Substitutions in a minibinder against 5-hydroxyisourate hydrolase

The target is 5-hydroxyisourate hydrolase from Thermothelomyces.

Target sequence: MTGPAEAKDRITCHVLDTTLGRPARNVRVKLELISTEVAPTTPPPHRVFESQTDDDGRVRAWLPYSSATSSGEVPVCTLEDVLGGIRGPSRWTLRFDSAAYFGGTDKTFYPEVDVTFTVREGERYHVPLLLAPYGYSTYRGS

Starting binder: SREAEIEAALALLDRLAAKYGAPRLFVRQMQRAKEYVRKSGYSDARFQRELRKIKKFIRLRAEIRERERRAAAQ

In silico complex, binder last:
Amino acid sequence: MTGPAEAKDRITCHVLDTTLGRPARNVRVKLELISTEVAPTTPPPHRVFESQTDDDGRVRAWLPYSSATSSGEVPVCTLEDVLGGIRGPSRWTLRFDSAAYFGGTDKTFYPEVDVTFTVREGERYHVPLLLAPYGYSTYRGS
Amino acid sequence: SREAEIEAALALLDRLAAKYGAPRLFVRQMQRAKEYVRKSGYSDARFQRELRKIKKFIRLRAEIRERERRAAAQ
Repeated sequence: MTGPAEAKDRITCHVLDTTLGRPARNVRVKLELISTEVAPTTPPPHRVFESQTDDDGRVRAWLPYSSATSSGEVPVCTLEDVLGGIRGPSRWTLRFDSAAYFGGTDKTFYPEVDVTFTVREGERYHVPLLLAPYGYSTYRGS
Repeated sequence: SREAEIEAALALLDRLAAKYGAPRLFVRQMQRAKEYVRKSGYSDARFQRELRKIKKFIRLRAEIRERERRAAAQ
């Protein structure tokens, strides 16, 4: 009933193409759980998520990345399910496929941009990426 | 009736999968959702939570595919 635009995941990002001054559309992005400070009782079923930036350059929701689970053998978990199973701080990395966005590894000094950050229980995170072929910057958004 | 609720839930899952092109990727998730609704009924909170997950993933994948199609057509 309620539209999906109100159901953002707890970790979001966006990409601005600073050379063009426009949202960077269709940037492929992965989100990976690197480590947890407290060992989980049950390992999370998915450690990697994937998405792409939309027409506004934003990722608001994630699919589980599932080369091992593409057959549907294991129930698929949302990012919220995985986060809900983590106690204490955890470390996550966003991986932006900048080479594909710019049209080849020879079109940028940064073929991939990886941003690693700490996630704490109950908090929401937004990660902006200001991207150009020969430079990038990021910060914690609000 | 319970049987009518179950058939409606099964039909909804099939329509979502067909519309968003995800039936192969979610075959087991669809099977589990169908098994769950048969055991617990359409209104069960656990089934509804699983249905929301399925809807979210199918919709997101369909949106990504549509954007890819548009980009390739440019």

All structures and binding changes here come from a computational model's assessment of predicted interfaces, not from measurement.

1. Q: Is the R28K, L60N variant predicted to lose affinity relative to its parent, the best design so far (here the starting binder)?
A: Yes, predicted affinity falls sharply, and the parent stays. Binder R28, in helix 2, lies against target G72 and E73, while L60, in helix 3, rests on target A61, W62 and L63. The variant cannot be placed reliably. Polar asparagine probably suits that hydrophobic patch poorly, but either substitution could be responsible.

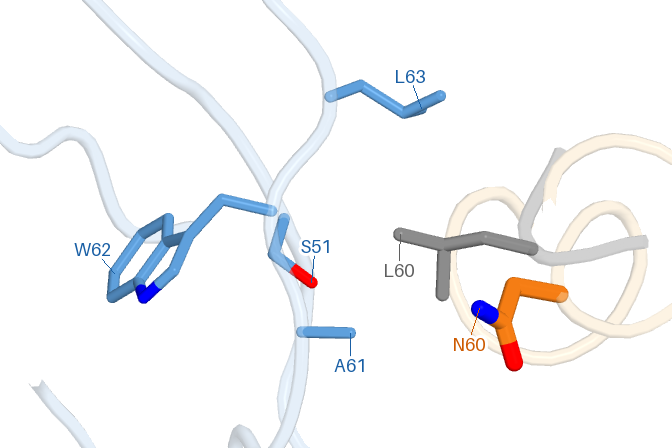
L60N near target S51, A61, W62 and L63, with the variant laid onto the earlier pose (old side chain gray, new one orange, target residues blue). Dashes in these pictures mark polar contacts in a single prediction; the text goes by what most predictions agree on, which may be fewer bonds.

2. Q: Do L25E and R61Y strengthen the binder's predicted hold on the target?
A: Yes, modelled binding strengthens, and this variant becomes the parent. In helix 2, L25 only grazes the target, whereas E25 lies along its polar loop at S66, S67 and A68. In helix 3, Y61 meets target L63, as arginine did. The binder shifts, bringing its A33 onto target V76 and its Y36 onto target V74 and P75, though some other contacts go. The added hydrophobic packing may explain the gain, which cannot be assigned to one substitution.

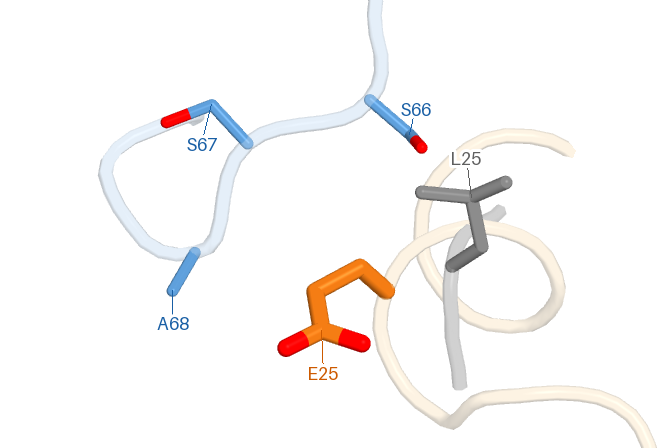
L25E beside target S66, S67 and A68, with the old binder laid onto the new pose.

3. Q: Is the F57I variant expected to bind worse?
A: Yes, worse in the model, so F57 stays. This helix 3 ring spans target L63, P64, V76 and T78, but isoleucine reaches only L63 and P64. Hydrophobicity alone seems insufficient without the breadth to bridge both stretches of the target loop.

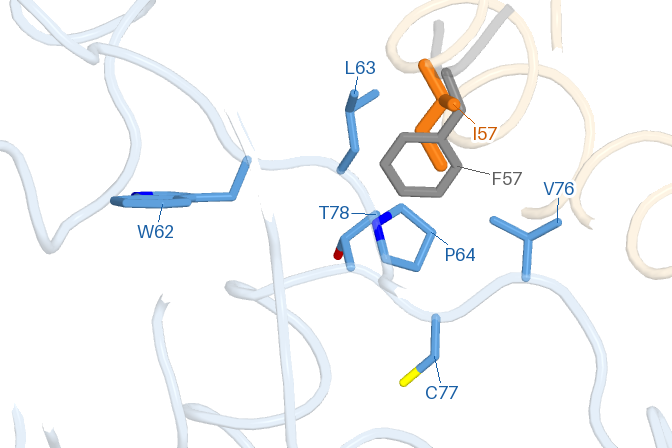
F57I with target W62, L63, P64, V76, C77 and T78.

4. Q: Does A33M damage predicted binding?
A: It does; computed binding suffers, and alanine is kept. Both side chains touch target V76 from helix 2, but with methionine, binder E25 leaves target S66 and binder Y61 leaves target L63. The extra bulk may nudge the binder out of its close fit.

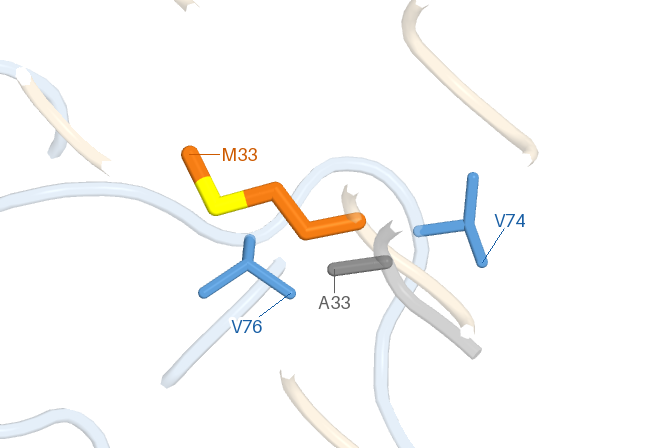
A33M near target V74 and V76.

5. Q: Hypothetically, would L60H with A71G make binding worse or better?
A: Far worse, by prediction, and neither is kept. In helix 3, H60 no longer holds steadily to target A61, W62 and L63, and G71 loses alanine's faint touch on target N26. A polar replacement for L60 again accompanies a large loss, although glycine could also loosen the helix.

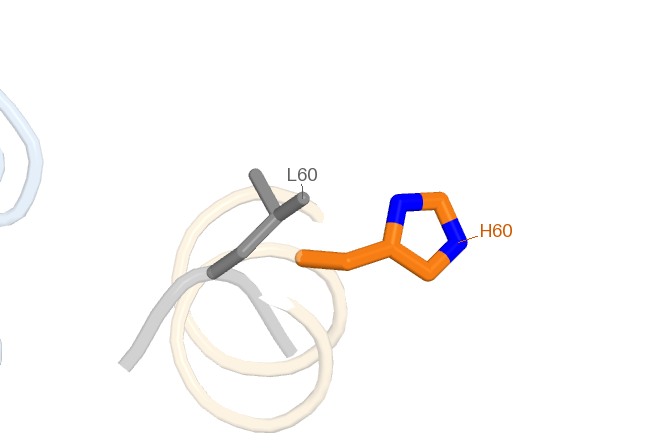
L60H, with the old binder laid onto the new pose and no target residue close enough to draw.

6. Q: Before Y61I goes on an order sheet, is it predicted to hurt binding?
A: Yes, modelled binding suffers badly, so Y61 stays. Isoleucine still meets target L63, but binder A33 loses target V76 and binder Y36 loses target V74, as new contacts gather on target P75. The tyrosine ring may help seat the whole binder in a way that a short, branched side chain cannot.

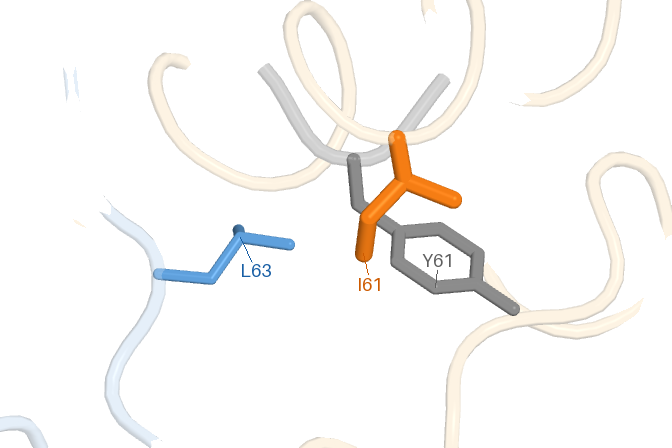
Y61I beside target L63.

7. Q: Does the Y61T, R67Q variant lose predicted affinity?
A: Yes, a great deal of predicted affinity is lost, and the parent stands. Binder Y61 had rested on target L63, and R67, further along helix 3, on target D54. No dependable binding position emerges for the variant. Losing the ring and losing a positive charge beside an aspartate could both contribute.

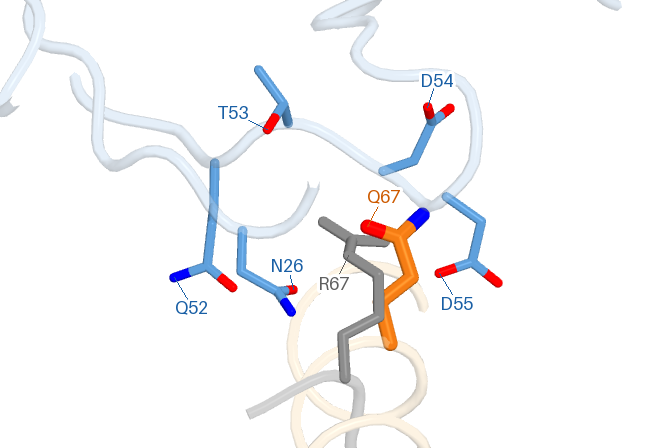
R67Q with target N26, Q52, T53, D54 and D55.

8. Q: Are Y36S and K56E expected to strengthen binding?
A: No, predicted binding gets much weaker, and both are dropped. Binder Y36 covers target V74 and P75, while K56, in helix 3, just brushes target D9. The variant's placement is uncertain. Serine is probably too small to cover that nonpolar surface, and glutamate may repel the aspartate.

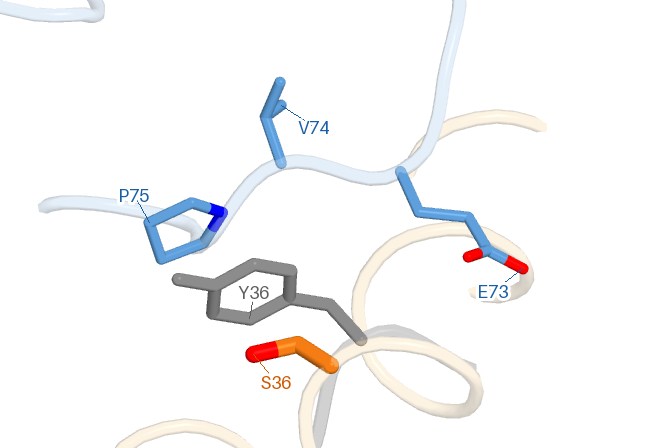
Y36S near target E73, V74 and P75, with the variant laid onto the earlier pose.

9. Q: Is the F26M, K56R variant going to bind worse in the model?
A: Yes, far worse, leaving the parent in place. Binder R56 forms a salt bridge with target D9, but M26, in helix 2, loses phenylalanine's light touch on target L63 and S66. Binder E25, A33 and Y61 also lose packing. The charge pairing apparently cannot offset this, though which substitution disturbs the fit is unclear.

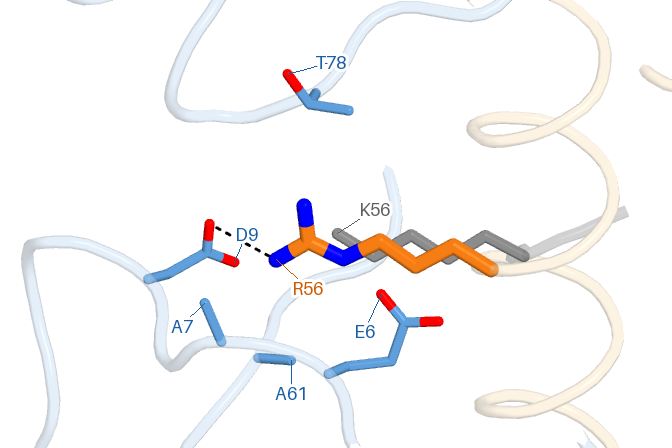
K56R with target E6, A7, D9, A61 and T78.

10. Q: Do E25L and E68D damage computed binding?
A: They don't; predicted binding is about level, and the parent is retained. Binder L25 keeps target S66 and S67 but loses A68. Binder D68, in helix 3, keeps the hydrogen bond to target Q52 and adds a salt bridge to target R28. Either both positions are tolerant or the effects cancel.

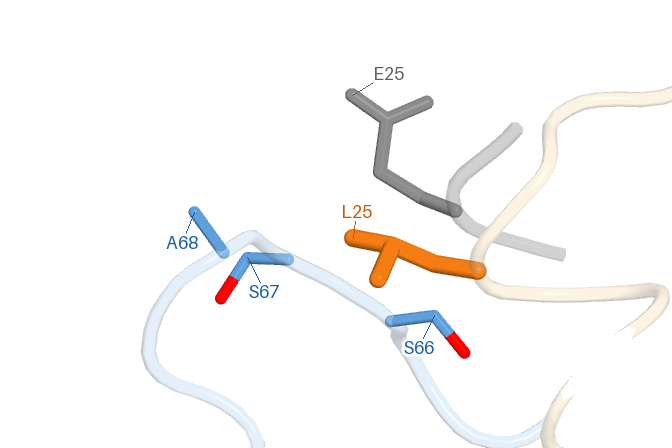
E25L beside target S66, S67 and A68.

11. Q: Would F26Y with Q29F be expected to make binding worse or better?
A: Worse, in the model, so neither is carried forward. In helix 2, Y26 finds no lasting contact, and F29 exchanges glutamine's packing on target P64 and S66 for target V76. Binder A33 loses V76, and Y61 loses target L63. The new ring may displace existing packing, though its effect is not isolated.

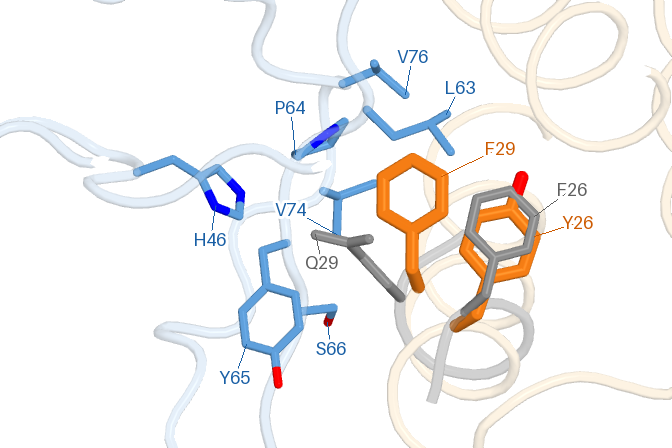
Q29F and F26Y with target H46, L63, P64, Y65, S66, V74 and V76.

12. Q: Before E25R and R46Q are ordered together, are they predicted to hurt binding?
A: No, the pair helps predicted binding and gives the new parent. Where binder E25 lay along target S66 to A68, R25 forms a salt bridge with target E50 and packs against target Y65. Binder position 46, in helix 3, has no stable contact before or after. Arginine's reach and charge offer a plausible explanation, but R46Q may contribute indirectly.

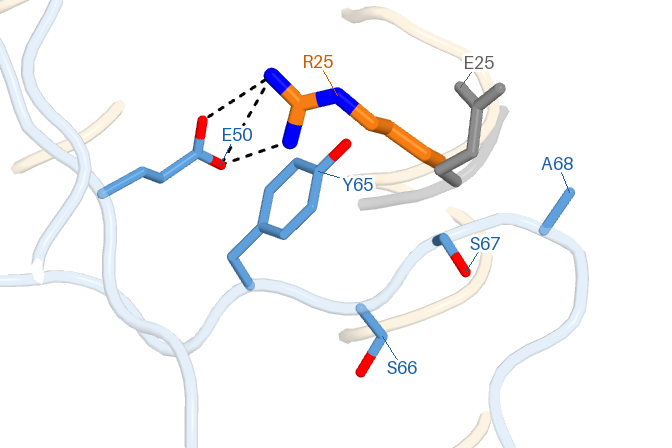
E25R with target E50, Y65, S66, S67 and A68.

13. Q: Does the A22I variant lose predicted affinity?
A: No, it gains predicted affinity and becomes the parent. Neither residue at this binder loop position touches the target consistently. However, binder R25 gains a hydrogen bond to the backbone of target S66 and F26 settles on target L63, while L60 loses target W62. Isoleucine may act indirectly by positioning the start of helix 2.

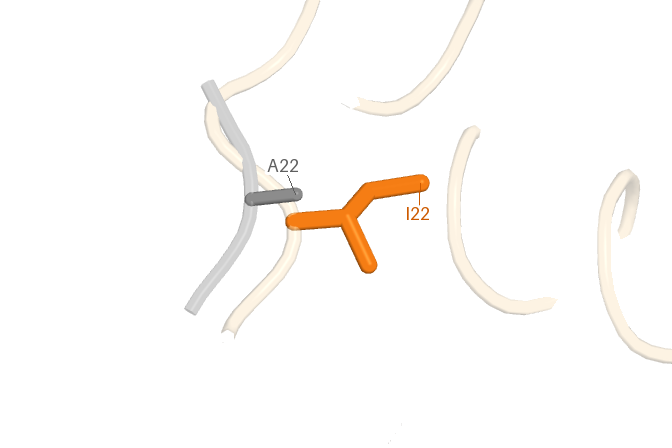
A22I, with no target residue close enough to draw.

14. Q: Do F57N and R70K strengthen the modelled hold on the target?
A: No, predicted binding weakens greatly, and both are discarded. Binder F57 now spans target L63, P64, V76, C77 and T78, of which N57 retains only L63. Binder K70, late in helix 3, loses arginine's salt bridge to target D55 despite having the same charge. Both losses could matter, and the first echoes F57I.

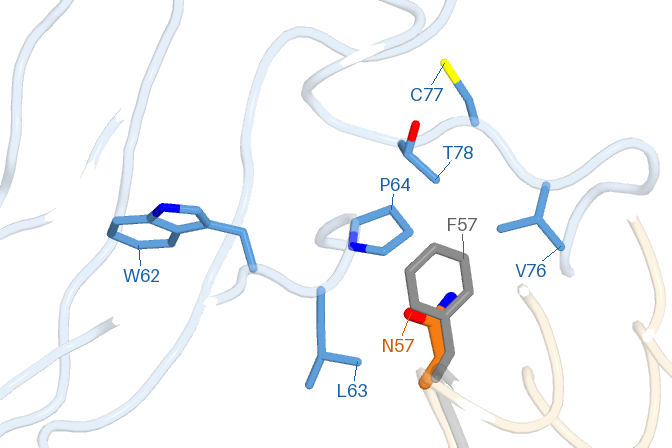
F57N with target W62, L63, P64, V76, C77 and T78.

15. Q: Is the Y61R, R67N variant predicted to bind worse?
A: Yes, much worse by prediction, so the parent stays. Binder R61 keeps target L63 and pairs with target E50, but N67 leaves target D54 and only skims target N26 and T53. Binder R25 loses target Y65 and A68. The two arginines may compete for target E50, or the shorter residue 67 may be the cause.

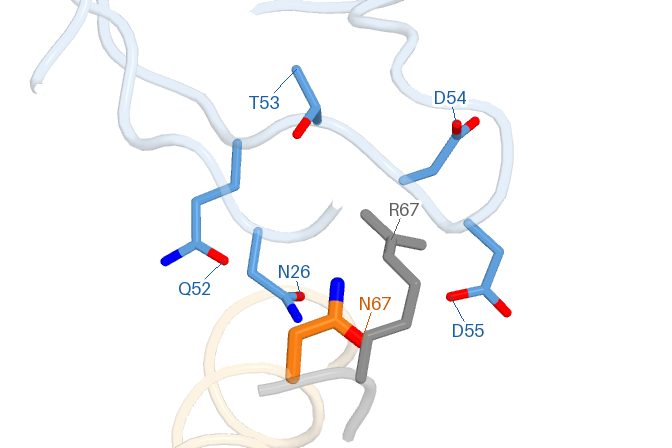
R67N with target N26, Q52, T53, D54 and D55.

16. Q: Do R28L and Y36L damage predicted binding?
A: They do; computed binding suffers heavily, and neither is kept. Binder R28 hydrogen-bonds to the backbone of target A68 and S70, which a leucine side chain cannot do, and L28 hardly reaches A68. Binder L36 still meets target V74 and P75. The lost hydrogen bonds are the likelier cause, though the smaller residue 36 may share the blame.

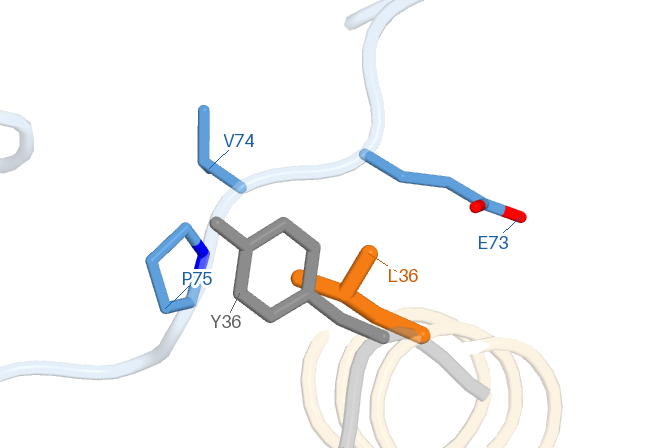
Y36L near target E73, V74 and P75.

17. Q: Hypothetically, would E68Q make binding worse or better?
A: Neither, according to the prediction, so E68 remains. Binder Q68 preserves the hydrogen bond to target Q52 and also packs against it. Together with the aspartate variant, this suggests that hydrogen bonding matters more here than charge.

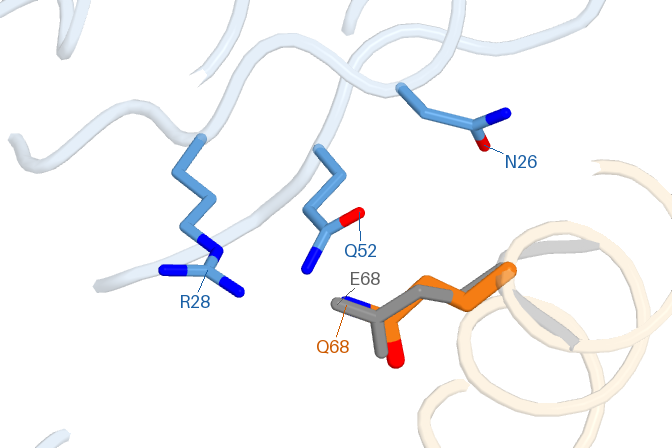
E68Q with target N26, R28 and Q52.

The best design overall is the one from variant 13, carrying A22I, L25R, R46Q and R61Y relative to the start. Its interface is confidently modelled, and it is predicted to bind far better than the starting binder.

Final binder: SREAEIEAALALLDRLAAKYGIPRRFVRQMQRAKEYVRKSGYSDAQFQRELRKIKKFIRLYAEIRERERRAAAQ

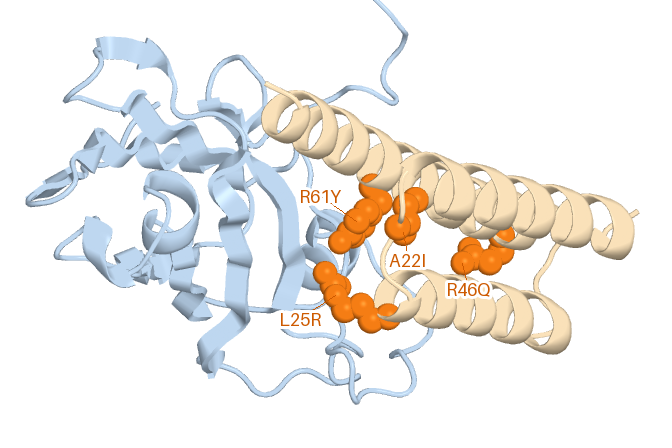
The final complex, with the target pale blue, the binder pale orange and side chains that differ from the start as orange spheres.

The predictions favor a hydrophobic center against the target loop running from A61 to T78. On the binder, that means a broad ring at 57, tyrosine at 61 and a small alanine at 33, each supported by a single substitution. Leucine at 60 and tyrosine at 36 also appear important, although they change only in pairs. Isoleucine at 22 helps from outside the interface.

Around this center, the favored design places binder arginines on acidic residues and exposed backbone: R25 at target E50, R28 at the backbone of target A68 and S70, R67 at target D54 and R70 at target D55. Binder position 68 appears to accept glutamate, glutamine or aspartate opposite target Q52. The predictions argue against shrinking the central rings, adding bulk at 33, making 60 polar, or accepting a new salt bridge at the expense of established packing.